Scientist: The target is a sterol-binding domain protein from Thermotogae.

Target sequence: MRKKRRCDMTIREALNKMKERFDPEKLAGFEGTFAFEIRDGDPESFAISVKDGSLTIKEEEEAEDANCKIITDLDTFEAIMDGRKSAVTAFMLGKLKVKGDMNYAIRMNSIFFE

Starting binder: NMNREEALRLISELEERFGKASPEVFLVLKELRKIAEKGSRKDVELLAKYLKKAVKAKTEKEAMRIFKKFFKEYDAQ

Co-folded model of the target and the binder:
């Protein structure tokens, strides 16, 4: 049977890692909602809201109110969360798309991956 | 390390020319600087090659096309 991925990280596990990396002092005053569409993901759609130094994971019905939307596939998403590929590299290769306000995506990249 | 110093200089030139007008270009130049600072000798040599082309670009779109070619080759390794 074909091997699908090197890392078997679930989306929930990846999001919990983001929560653990979350530093309330770094995020003081920052607010934003980020919709995610992850082809072959489980879930395929969800949102993350950052407010008052807190990070909340929201279900798919919250995605349409987002400040920006990140569109990618599961393999790319996992590679980024595992540190195997930078989000910028994925974006430049067309494997990750950003819709909406790009400044929010830049801020997310800086906060969670730098 | 001549390629590393040259890459950093060219990135600074591109930052000045294209400035902070485009968030996308800003994000890309920040990533290129990280590669120039921390990349292997081979990666930095590749980067310098593409930066020499990019500084001749007349538009932001032309520079971004050159950067995309760099990332394709960089990622293939």

Colleague: Every structure and outcome here comes from computer prediction, with nothing measured at the bench.

Scientist: The first trial swaps binder L to Q at position 27 and F to I at 67. L27 rests against target V88 and I106, while F67 grazes target M92. Can I order this without worrying about a drop in predicted binding?

Colleague: No, predicted binding drops, so the starting design remains the current lead. Q27 keeps I106 but loses V88, I67 still grazes M92, and binder D75 loses target T89. A polar amide probably suits this greasy patch poorly, though either swap could contribute.

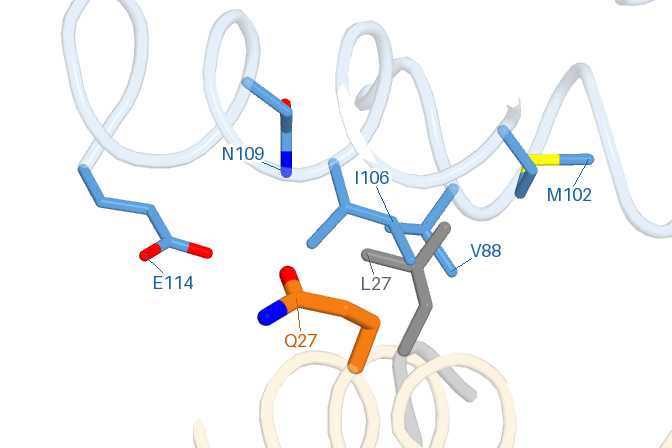
L to Q at 27 near target V88, M102 and I106, with the old side chain gray, the new one orange and target residues blue. In every panel, a dashed line is a polar contact in that particular model; some don't hold up in repeat predictions, and the text doesn't count them.

Scientist: Now take L to F at 27, on the binder's second helix, and K to R at 68, on its fourth, where K68 touches target M92. True or false: predicted binding stays about equal?

Colleague: False, predicted binding improves, and this becomes the current lead. F27 retains target V88 and I106 and adds F91, M102 and N109. R68 stays on M92, and binder F71 gains V88. The larger ring plausibly fills the hydrophobic patch better, although arginine may share the credit.

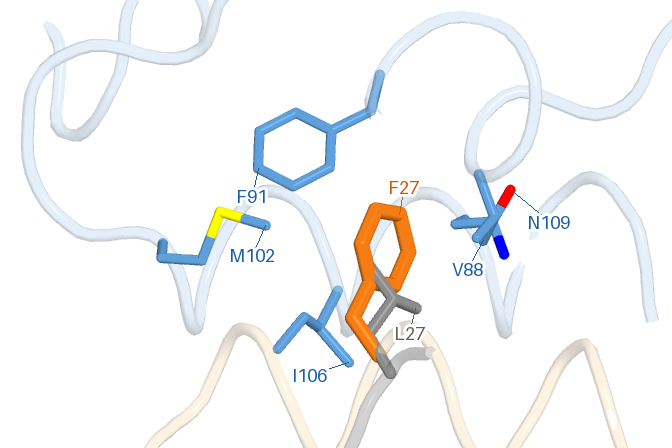
L to F at 27 among target V88, F91, M102, I106 and N109.

Scientist: What about E to D at 24, which lies against target F91, with F back to L at 27, in that patch? Is this variant expected to bind less well?

Colleague: Yes, predicted binding is weaker. L27 reaches only target V88 and I106, and the shorter D24 just skims F91 and M102. Binder P23 loses target N103, and binder F71 loses V88. Both swaps shrink side chains, probably leaving the surface less well covered.

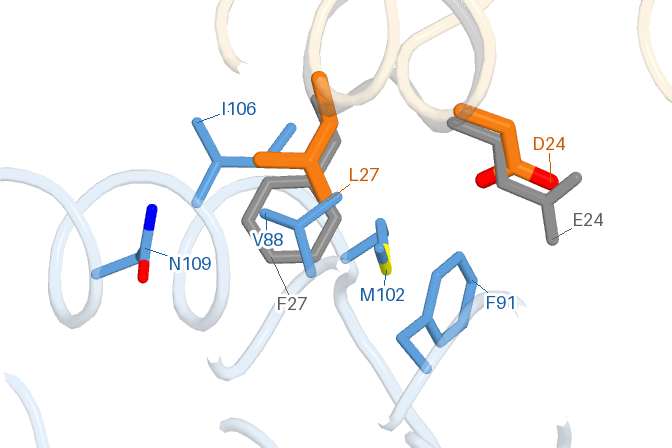
F to L at 27 and E to D at 24, with target V88, F91, M102, I106 and N109.

Scientist: On the fourth helix, binder M64 touches target M92, and binder F71 covers target V88, T89 and M92. Is M to G at 64 with F to K at 71 favourable?

Colleague: No, predicted binding falls sharply. G64 makes no lasting contact. K71 hydrogen-bonds to target T89 and reaches L93, but loses V88. The hydrogen bond from binder E31 to target S86 disappears, as does the salt bridge from binder D75 to target K85. Removing two hydrophobic side chains likely unsettles the wider interface.

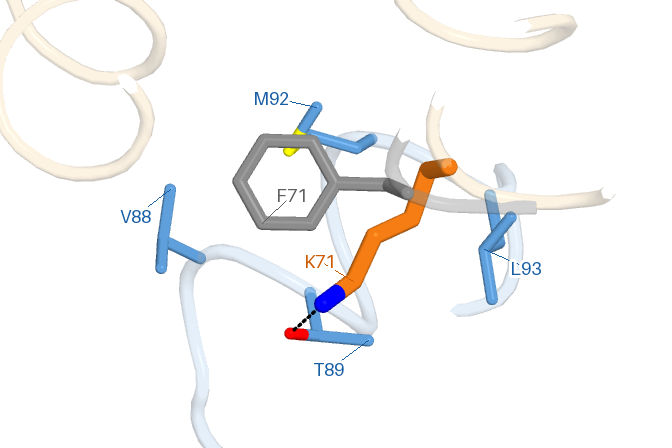
F to K at 71 beside target V88, T89, M92 and L93.

Scientist: I only have budget for predicted improvements. Does R to E at 4 with K to L at 30 qualify? Binder R4 has no steady target contact, and K30 forms a salt bridge with target E114.

Colleague: It doesn't; predicted binding is flat. E4 makes no contact either, and L30 only brushes target I106. Binder K34 now pairs with E114, which might compensate.

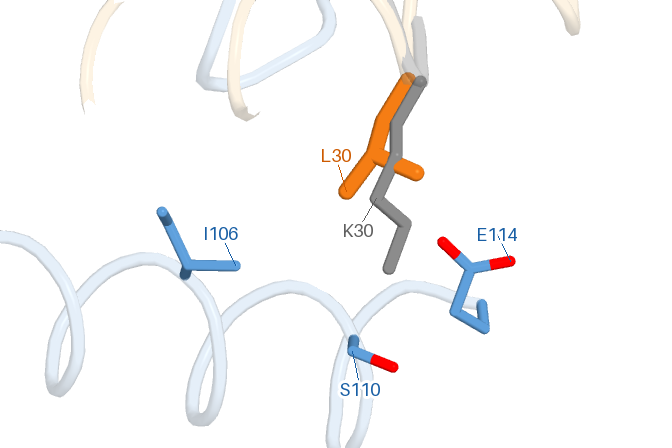
K to L at 30 near target I106, S110 and E114.

Scientist: Suppose K to L at 30, the partner of target E114, comes with D to N at 43, a third-helix position without target contact. Can I order that without expecting a loss?

Colleague: Yes, predicted binding holds steady, and the current lead stays. L30 again brushes target I106, and N43 stays out of contact. No replacement salt bridge appears, suggesting this one is dispensable. Exposed charge pairs often add little because water competes for them.

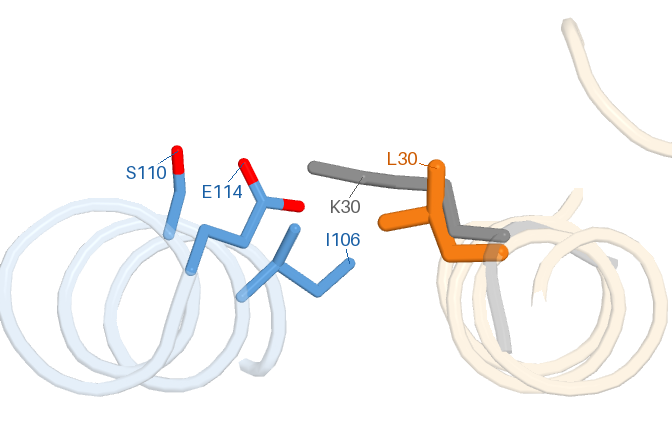
K to L at 30 with target I106, S110 and E114.

Scientist: The next trial has R to K at 68, which touches target M92, and F to L at 71, which covers target V88, T89 and M92. My claim is that predicted binding is unchanged.

Colleague: False; the variant is predicted to bind worse. K68 shifts from M92 to target L93, and L71 loses V88. Leucine is hydrophobic but may lack the ring's reach, and the lysine's share is unresolved.

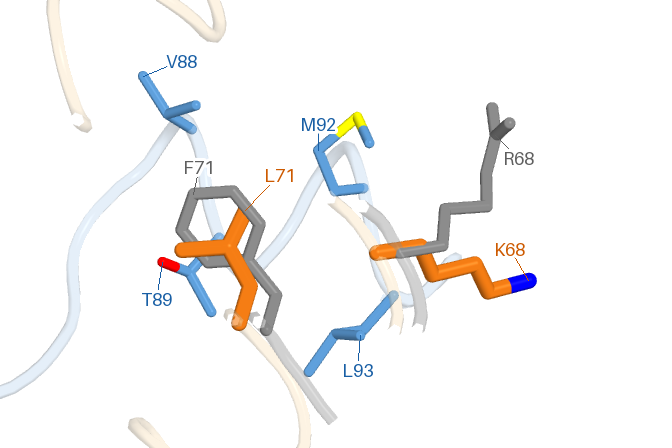
F to L at 71 and R to K at 68, with target V88, T89, M92 and L93.

Scientist: Consider F to Y at 26, which lies on target I106, and F to M at 71, over target V88, T89 and M92. Should I anticipate a fall in predicted binding?

Colleague: Yes, the predicted loss is large. Y26 keeps I106, while M71 trades V88 for target L93. Binder M64 and R68 both lose M92, and binder D75 loses T89, despite binder K34 gaining a salt bridge to target E114. Flexible methionine may seat the fourth helix less well than a rigid ring.

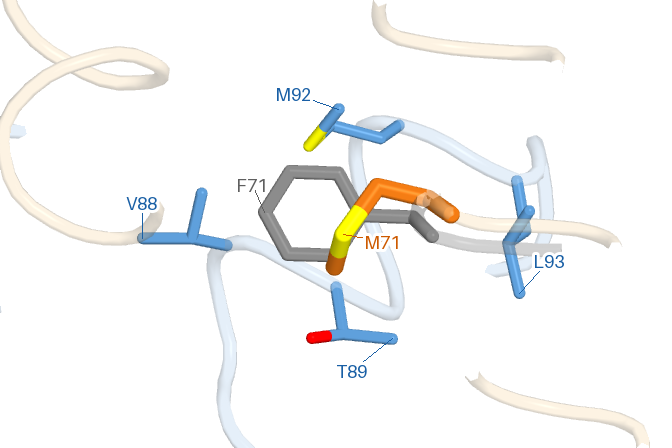
F to M at 71 beside target V88, T89, M92 and L93.

Scientist: Is E to Y at 15, on the first helix, with L to F at 32, on the second, favourable? Neither old residue has steady target contact.

Colleague: Yes, predicted binding improves, and both swaps enter the current lead. Neither new ring touches the target steadily, but binder F71 and K72 gain target L93. The helices may settle differently, though the contacts don't establish why or which swap matters.

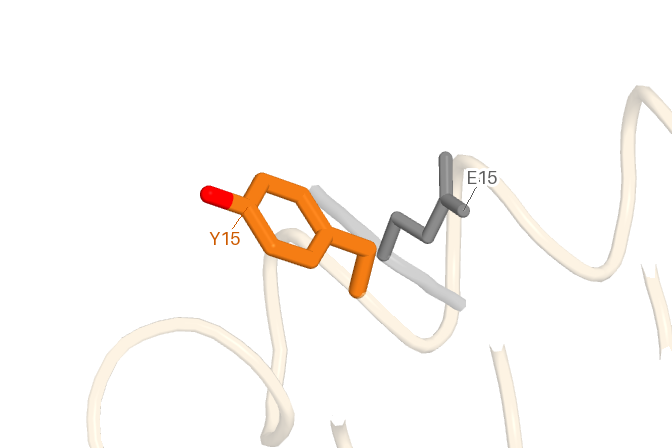
E to Y at 15, with no target residue close enough to draw.

Scientist: Does K to L at 30 with K to H at 38 earn a place in my budget? Binder K30 pairs with target E114, and K38 makes no contact.

Colleague: It doesn't; computed binding is level. L30 skims target I106, and H38 remains off the interface. The salt bridge looks optional in this background too.

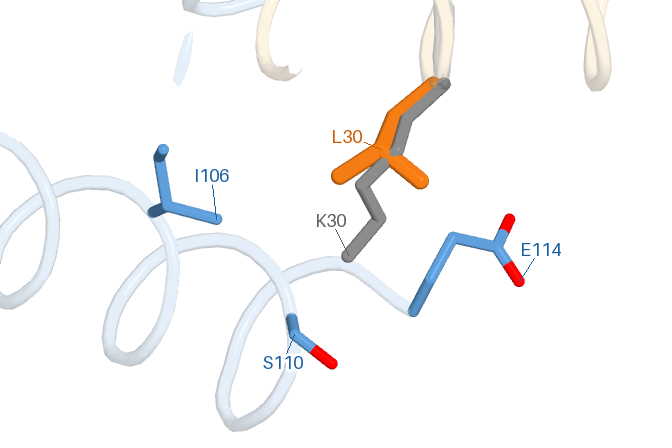
K to L at 30 alongside target I106, S110 and E114.

Scientist: Binder P23 touches target M102, and binder F27 now contacts target A87, V88, F91, M102, I106 and N109. Is P to W at 23 with F to E at 27 safe to order?

Colleague: No, binding is predicted to drop. W23 adds target F91 and I106, but E27 keeps only I106 and sits near the like charge of target E114. Binder F26, F71 and D75 also lose contacts. Placing an acid on a hydrophobic patch probably costs more than tryptophan could recover.

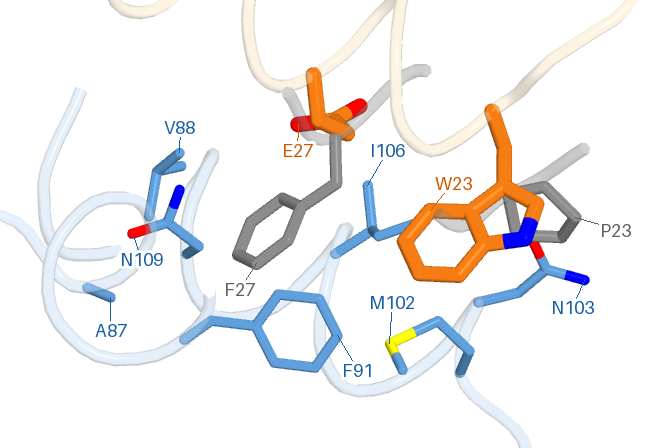
F to E at 27 and P to W at 23, with target residues including V88, F91, M102 and I106.

Scientist: Take E to K at 24, against target F91, and F to L at 26, against target I106. True or false: predicted binding matches the current lead's?

Colleague: True, about equal. Both contacts survive, and binder K30 also meets I106. Lysine's carbon chain can presumably lie on F91 as glutamate's does, whatever the charge at its tip.

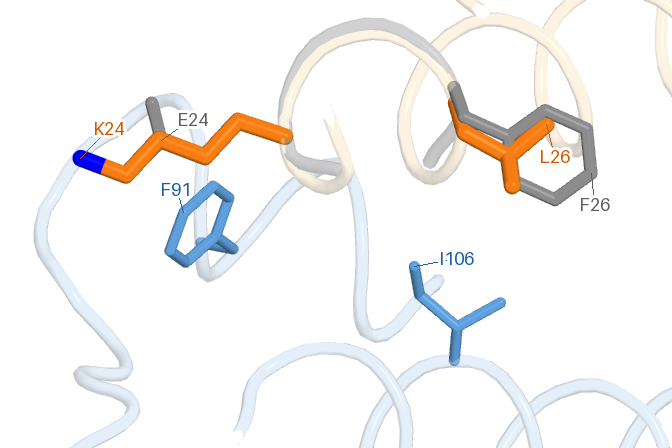
E to K at 24 and F to L at 26, with target F91 and I106.

Scientist: Would one anticipate a loss from E to K at 24, on target F91, with E to R at 37, which has no target contact?

Colleague: No, comparable binding is expected. K24 holds F91, and R37 gains no partner. Neither site seems sensitive to charge.

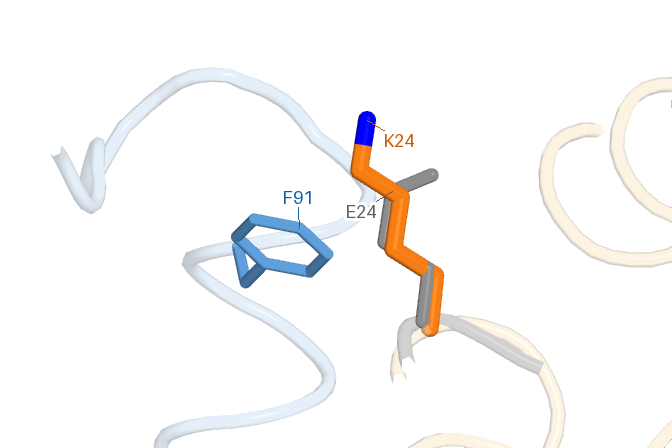
E to K at 24 beside target F91.

Scientist: Is K to R at 34 with F to M at 71 favourable? Binder K34 grazes target F113, and binder F71 spans target V88, T89, M92 and L93.

Colleague: No, it is predicted to be unfavourable. R34 has no lasting contact, M71 keeps only T89 and M92, and binder K72 loses L93. The missing ring is again the likely cause, although the contacts don't clearly explain why this drop is smaller than the earlier one with M71.

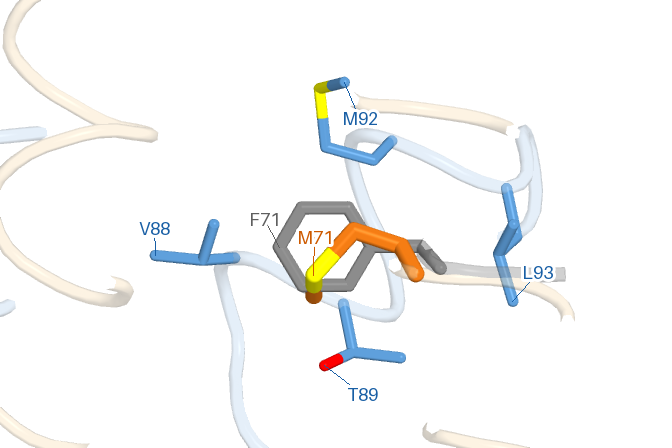
F to M at 71 with target V88, T89, M92 and L93.

Scientist: Does F to L at 26, on target I106, with E to R at 45, off the interface, qualify as an improvement?

Colleague: It doesn't; predicted binding is flat. L26 keeps I106, binder K30 joins it, and R45 makes no target contact. A smaller hydrophobic side chain appears sufficient at 26.

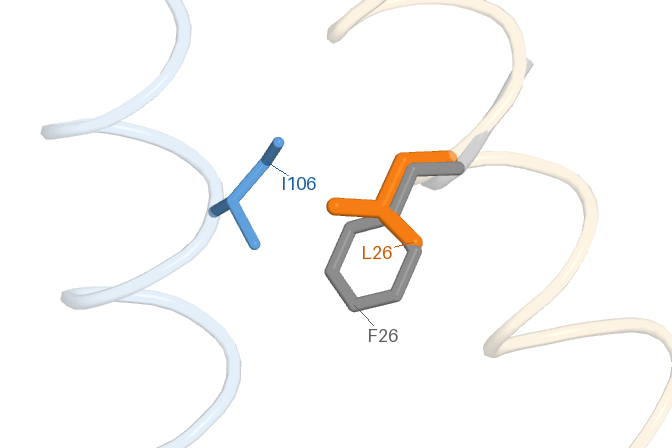
F to L at 26 beside target I106.

Scientist: Can I order S to G at 12 with E to K at 24 without expecting a loss? Binder S12 has no target contact, and E24 leans on target F91.

Colleague: Yes, binding is expected to hold steady. K24 preserves that contact, and G12 makes none. Glycine can destabilise helices, but no penalty shows in this prediction.

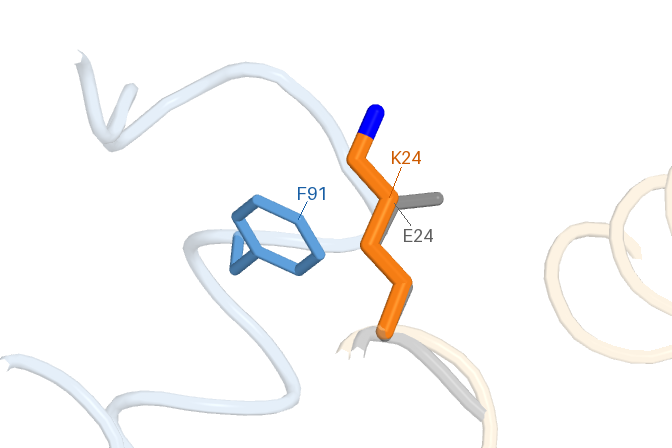
E to K at 24 next to target F91.

Scientist: For F to Y at 26, on target I106, with K to Q at 30, paired with target E114, I claim equal predicted binding. True?

Colleague: True, roughly equal. Y26 keeps I106, Q30 hydrogen-bonds to target N109, and binder K34 to the backbone of target F113. Tyrosine seems tolerated, which points toward methionine in the earlier loss involving both Y26 and M71.

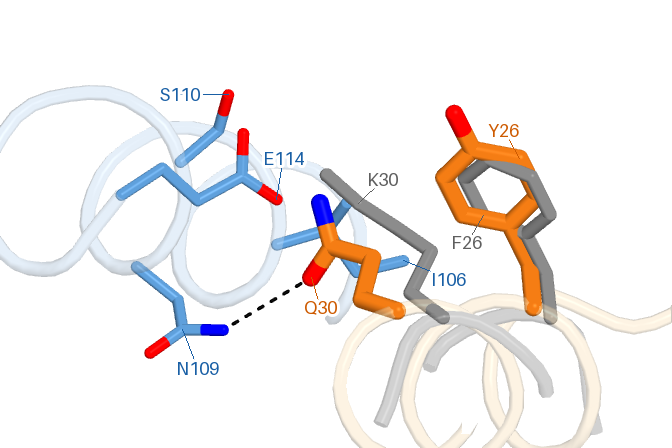
K to Q at 30 and F to Y at 26, with target I106, N109, S110 and E114.

Scientist: Binder E31 hydrogen-bonds to target S86 and touches V88, while binder F71 spans target V88, T89, M92 and L93. Would one anticipate lower predicted binding from E to D at 31 with F to K at 71?

Colleague: Yes, predicted binding is much weaker. The shorter D31 keeps V88 but loses S86. K71 hydrogen-bonds to T89 but loses V88 and L93. Binder F32 picks up M92, yet binder M64 leaves it and binder D75 loses target K85 and T89. A new hydrogen bond apparently cannot offset the lost packing and polar contacts.

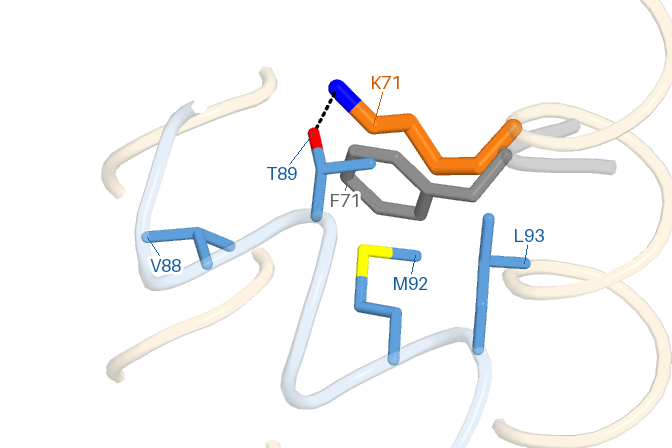
F to K at 71 among target V88, T89, M92 and L93.

Scientist: Which design comes out best overall?

Colleague: The one carrying E to Y at 15, L to F at 27, L to F at 32 and K to R at 68. It is predicted to bind better than the start, with a confidently modelled interface.

Its sequence: NMNREEALRLISELYERFGKASPEVFFVLKEFRKIAEKGSRKDVELLAKYLKKAVKAKTEKEAMRIFRKFFKEYDAQ

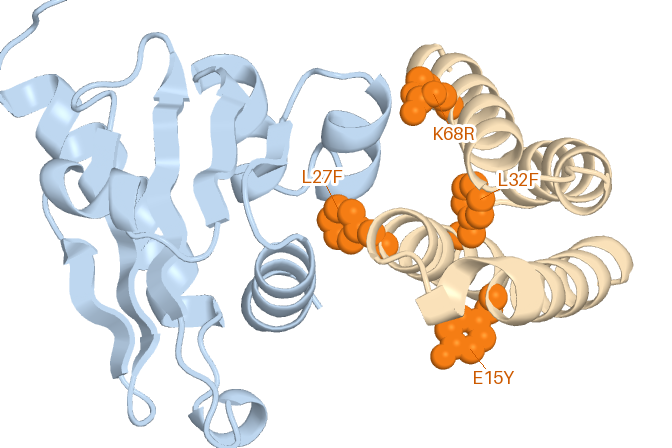
The final complex, with the target pale blue, the binder pale orange and the changed side chains as orange spheres.

Scientist: What does this target want from a binder?

Colleague: The predictions favour phenylalanine at binder positions 27 and 71. F27 covers the hydrophobic patch around target V88, F91, M102 and I106, while F71 spans target V88, T89, M92 and L93. Every variant replacing either ring is predicted to fare worse, though always alongside another swap, so avoid smaller, flexible or charged substitutes.

Around them, the favoured design puts binder V28, M64 and R68 on target M92, with R68 also hydrogen-bonding to its backbone. Binder E31 bonds to target S86, and binder D75 pairs with target K85. Keep Y15 and F32 together, since their predicted benefit is never separated. There is more freedom elsewhere on the binder: position 24 accepts long side chains of either charge, 26 accepts F, L or Y, and 30 can give up its salt bridge.